# Design review: a minibinder for Campylobacter UDP-4-amino-4,6-dideoxy-beta-L-AltNAc O-acetyltransferase

Target sequence: MLVFKNFINLSLEEKKEILRQRNSSDVAKFCLKKYISLDEHLNFIESLKNDKTKLYMLVLKEEEMLGVISFSEIKEQEAFFGLYKISKEKMGTLLMQAMLDKGFKDLKLKNIKARVLKQNTKAIKLYEKFGFKTVAEEKEYLIIECKTGGGD

Starting binder: SKAARKRLLEYMKRRITILLMERIDGKDADDALRLGYLIDQAIDLEEEDGDPAELQEIKDEMRAILRRLARSSNPEVRAVFRDLLQMFKAVVMN

All structures and binding effects here reflect a computed assessment of the interface, not measurement.

## Helix 2 and the target's Y35–D39 stretch

The first variant carried D30E in binder helix 2, where the aspartate had no assignable contacts because the starting design could not be placed reliably. It scored above the start and became the parent, the basis for further mutations. E30 hydrogen-bonded to target Y35 and the backbone of target L38 and D39, and lay against target S37 and L38. The extra methylene probably let the carboxylate reach these partners, despite the like charge of D39.

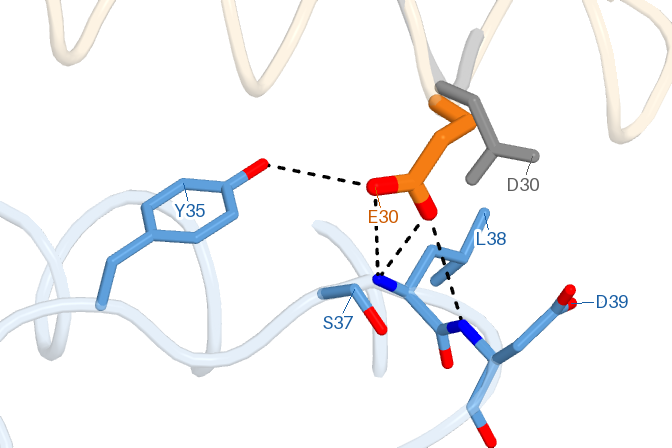
D30E with target Y35, S37, L38 and D39, showing the old side chain in gray, the new in orange and target residues in blue. The close-ups each come from a single predicted structure, whose polar contacts are dashed; the text goes by what most predictions agree on, which may be fewer bonds.

E22Y, G26R and R34E came together. Binder E22 had no consistent contact, G26 grazed target L38, and R34 rested on target Y35 with a backbone hydrogen bond to it. Predicted binding was weaker, and the pose became uncertain. Disturbing the Y35 contact is one possible cause.

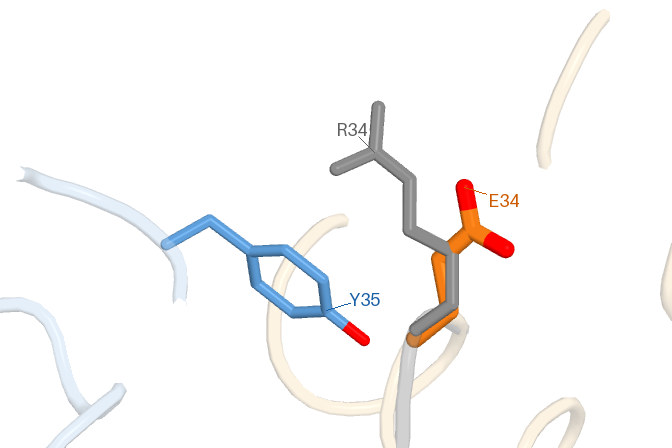
R34E beside target Y35.

G26P and Y37V replaced that same glycine and a tyrosine lying against target N23 and Y35. The variant scored far below the parent, with no reliable placement. Valine may have been too small to replace the ring, or proline may have strained the backbone.

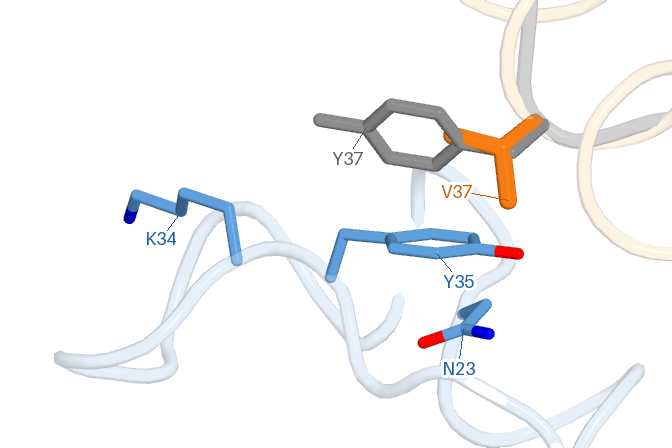
Y37V overlaid on the parent's pose, with target N23, K34 and Y35.

## Around target K16 and R20

A29D changed an alanine that only brushed target K16 and L38. The predicted effect was positive, and the mutation was kept. D29 packed against K16 and formed a salt bridge with it, suggesting that a complementary charge turned a marginal contact into a useful one.

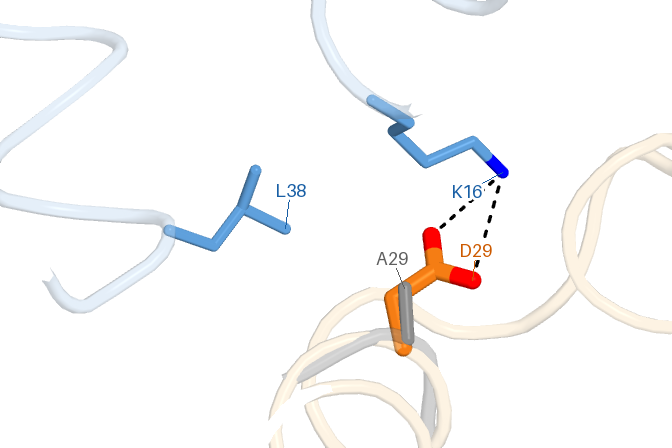
A29D with target K16 and L38.

D29W then exchanged that partner of target K16 for a large aromatic. Predicted binding was much weaker, and no dependable pose remained. Tryptophan cannot form the salt bridge, but neither could alanine, which had supported a pose, so bulk probably added to the harm.

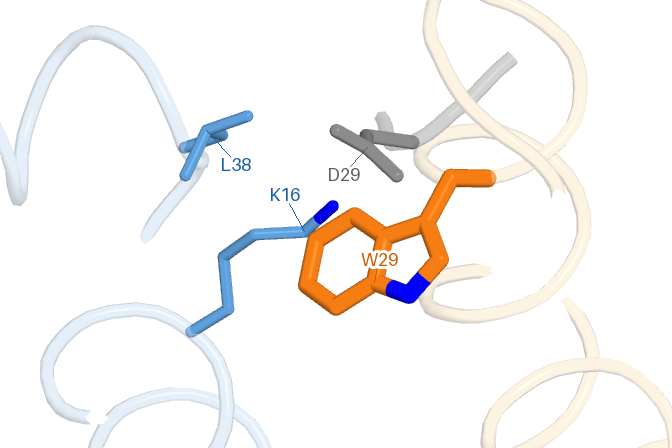
D29W with target K16 and L38.

The next variant combined E30D, L33E and D44E. Binder E30 had engaged target Y35, S37 and L38, L33 had lain against target R20 and L38, and D44 had hydrogen-bonded to target S25. It scored far below the parent and could not be placed with confidence. Reversing D30E may have sufficed, although a charge beside the nonpolar L38 could also have been costly.

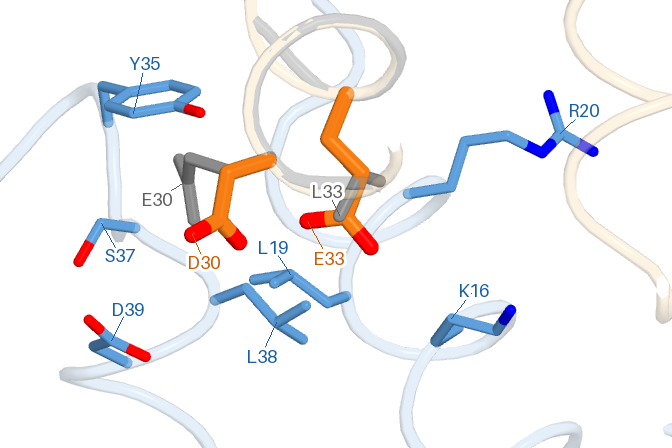
L33E and E30D overlaid on the parent's pose, with target K16, L19, R20, Y35, S37, L38 and D39.

G36E added an acidic side chain where glycine had made no lasting contact. The predicted effect was strongly negative. With the pose unresolved, no contacts explained the loss.

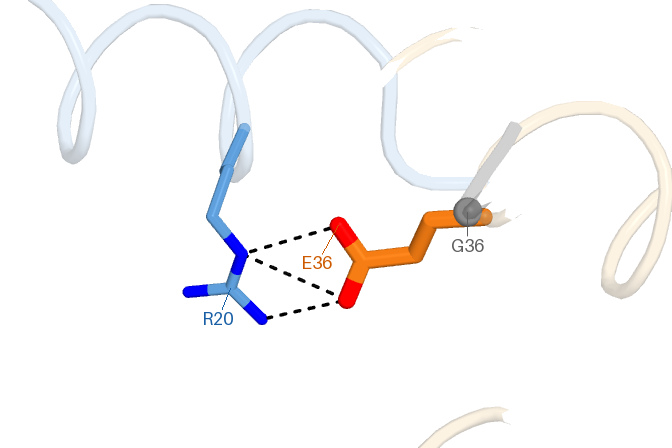
G36E near target R20.

T17D and D25E altered a helix 1 threonine that touched and hydrogen-bonded to target R20, and a loop aspartate with no regular partner. The variant scored below the parent. D17 gained a salt bridge to R20, but target K16 lost its backbone hydrogen bonds with binder L20 and E22 and its packing with D29. The new charge pair apparently did not repay those losses.

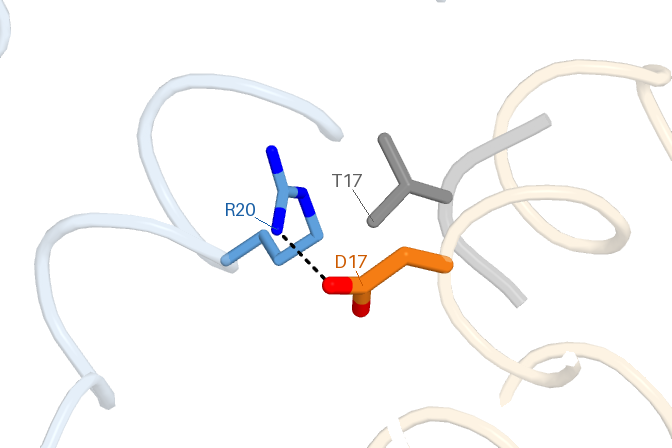
T17D beside target R20.

E22Y, D29Q and L33R changed two contacts with target K16, the backbone hydrogen bond of E22 and the salt bridge of D29, along with the leucine against target R20 and L38. Predicted binding was much weaker, leaving no trustworthy pose. Removing two acids and adding an arginine plausibly clashed with this basic patch.

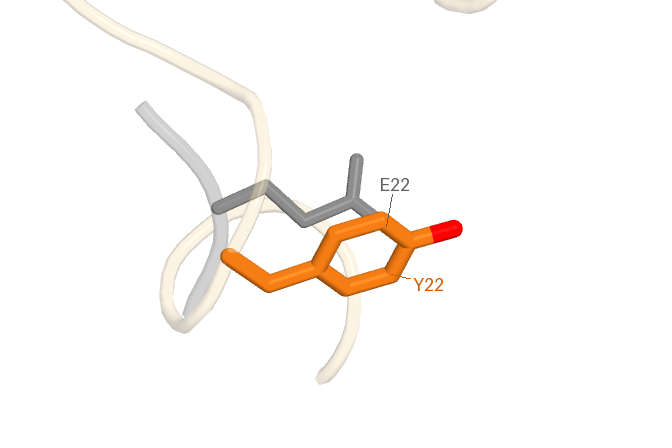
E22Y overlaid on the parent's pose, with no target residue near enough to draw.

T17L, D29S and R34K replaced residues touching target R20, K16 and Y35, respectively. This variant scored far below the parent, and its placement was uncertain. Loss of the D29 salt bridge was a likely contributor, though the three effects could not be separated.

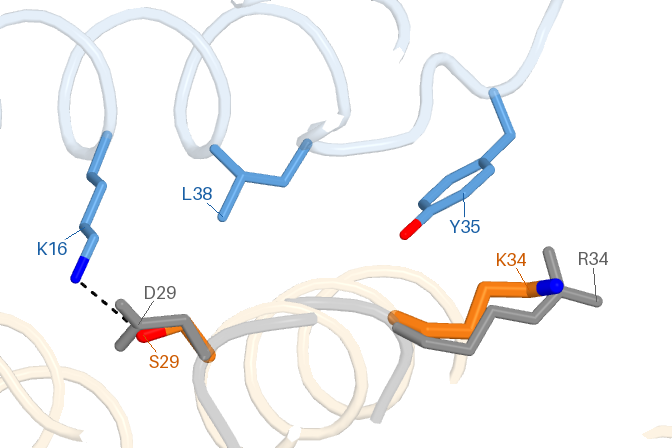
D29S and R34K with target K16, Y35 and L38.

L33I was paired with G36E, changing the leucine against target R20 and L38 and the glycine that lacked a partner. The predicted effect was about neutral, and the parent stayed. I33 lay against target L19 and L38, and E36 formed a salt bridge with R20, while binder L20 and E22 lost their backbone bonds to target K16 and E30 lost contact with target S37. Since G36E alone had fared so poorly, isoleucine may have made room for the glutamate near R20.

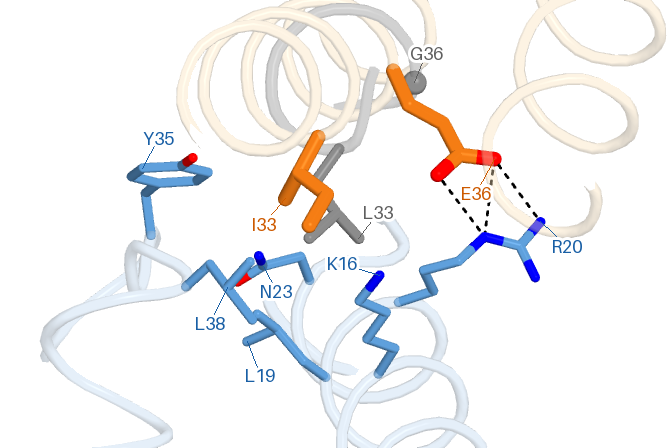
L33I and G36E with target K16, L19, R20, N23, Y35 and L38.

D29F and D44Q replaced the salt-bridge partner of target K16 and the hydrogen-bond partner of target S25. The predicted effect was strongly negative, with no settled pose. As with D29W, an aromatic probably suited the lysine poorly, though D44Q may have contributed.

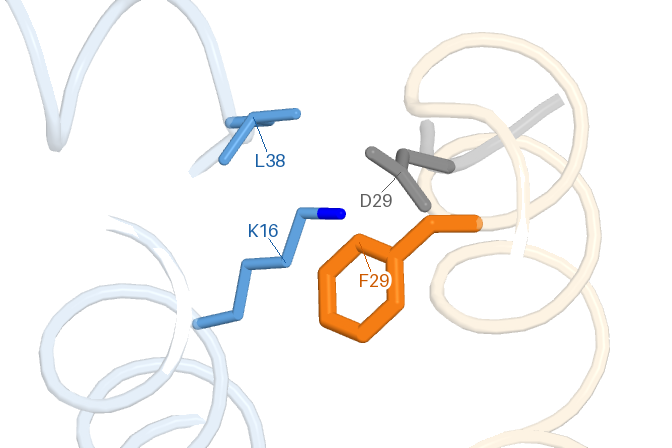
D29F with target K16 and L38.

## The binder's periphery and the face toward target L19 and R20

N94Q lengthened the binder's C-terminal residue, which had no stable target contact. It scored about level with the parent and was not kept. Q94 also found no partner, and added packing between binder D29 and target L38 brought no evident benefit.

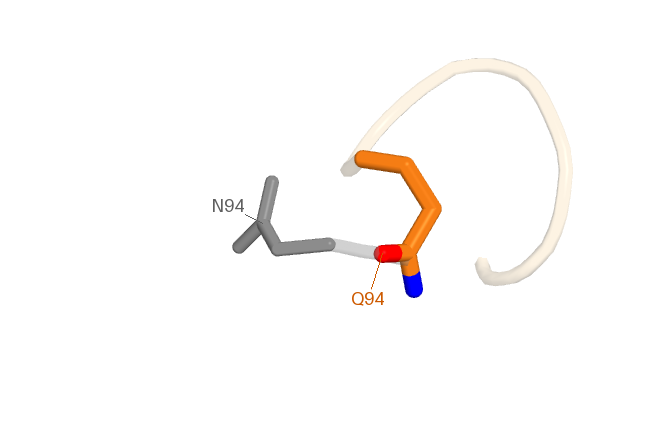
N94Q, with the parent overlaid on the variant's pose and no target residue near enough to draw.

T17V and L33I changed the threonine hydrogen-bonded to target R20 and the leucine against target R20 and L38. Predicted binding was stronger, and both were carried forward. V17 still touched R20 without the hydrogen bond, while I33 settled against target L19 and Y35. Better nonpolar fit is a plausible reason, but neither mutation was tested alone.

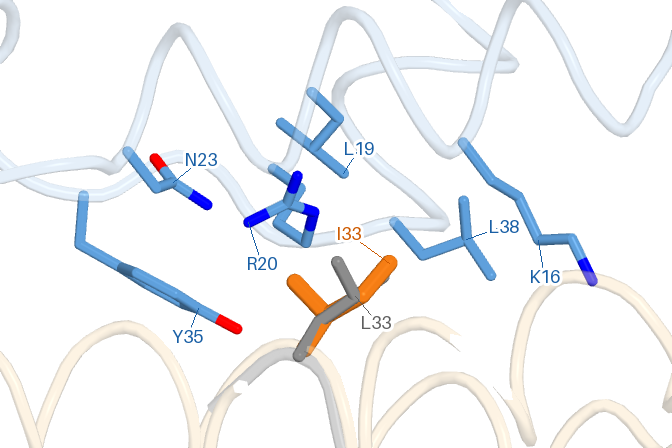
L33I with target K16, L19, R20, N23, Y35 and L38.

L9R, R23S and G36E followed. Binder L9 and G36 had no persistent contacts, and loop residue R23 only grazed target K16. The variant scored above the parent and replaced it. S23 made a backbone hydrogen bond to K16, E36 formed a salt bridge with target R20, and R9 found no partner. Binder L20 gained packing against K16 and R20, while V17 lost its R20 contact and D40 its hydrogen bond to the target S25 backbone. The result fitted the idea that I33 accommodates E36, although the gain could not be assigned to one mutation.

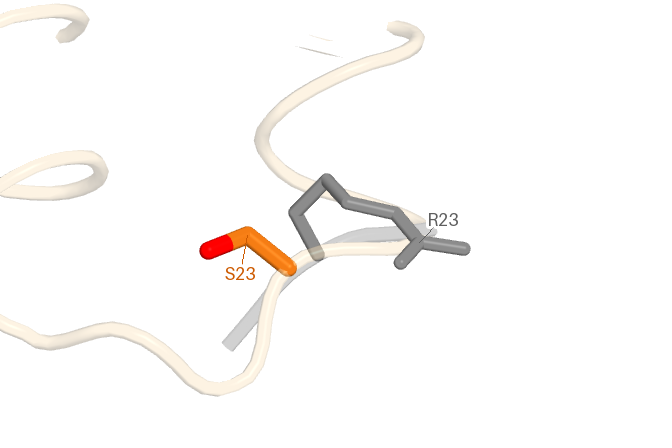
R23S, with no target residue near enough to draw.

L66M, N74D and M87Q altered binder helix 3, a loop and helix 4, at positions without sustained target contact. Predicted binding was essentially unchanged, and the parent was retained. The new residues stayed unengaged. Binder L20 and S23 lost their contacts with target K16, which suggests these were dispensable here.

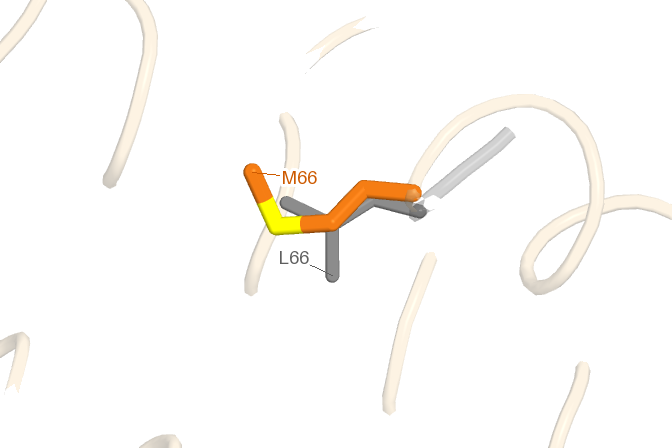
L66M, with no target residue within drawing range.

E47D shortened a helix 2 glutamate that had no regular target partner. It scored about the same as the parent and was not adopted. D47 likewise made no steady contact, probably explaining the indifference.

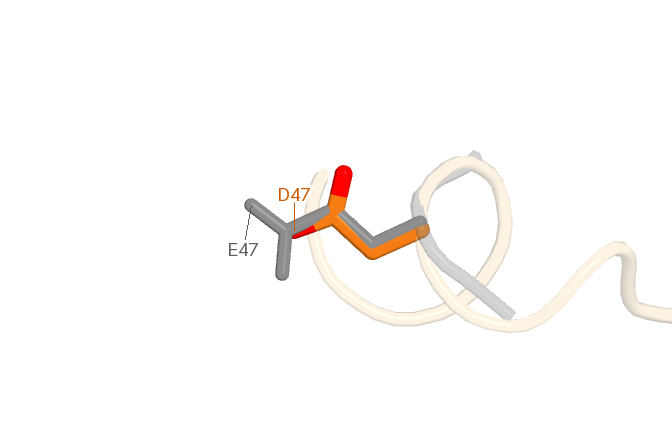
E47D, with no target residue close enough to show.

## The interface as a whole

The best design carried L9R, T17V, R23S, A29D, D30E, L33I and G36E. It scored far above the start, with a confidently predicted interface.

Final binder: SKAARKRLREYMKRRIVILLMESIDGKDDEDAIRLEYLIDQAIDLEEEDGDPAELQEIKDEMRAILRRLARSSNPEVRAVFRDLLQMFKAVVMN

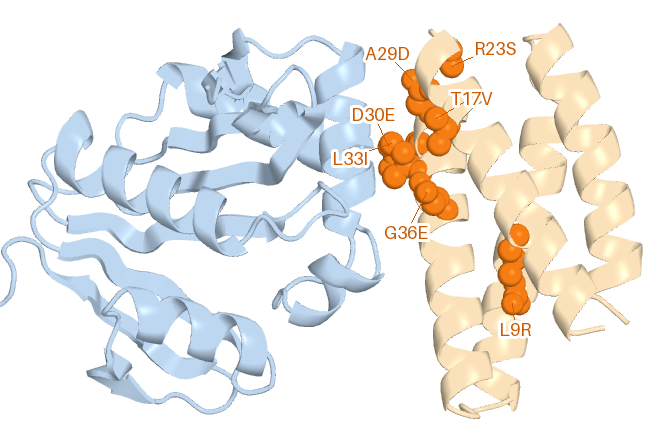
The final complex, with the target pale blue, the binder pale orange and side chains that differ from the start as orange spheres.

The predictions favored an interface carried by binder helix 2, with acids flanking a nonpolar center. The clearest evidence, from single mutations, supported aspartate at 29 to pair with target K16 and glutamate at 30 to reach the backbone of target L38 and D39. Isoleucine at 33 fitted against target L19, Y35 and L38. Glutamate at 36 paired with target R20, but only in variants that also had I33.

Binder R34 against target Y35, Y37 against target N23 and Y35, and D44 bonded to target S25 appeared worth preserving, though each was changed only alongside other mutations. Binder L20 and S23 added backbone hydrogen bonds to target K16.

The predictions argued against a bulky aromatic at 29, the shorter aspartate at 30, and E36 with leucine at 33. Combined mutations also cast doubt on neutral polar residues at 29, a charge at 33 and a small side chain at 37, while variants that changed only positions away from the interface made little predicted difference.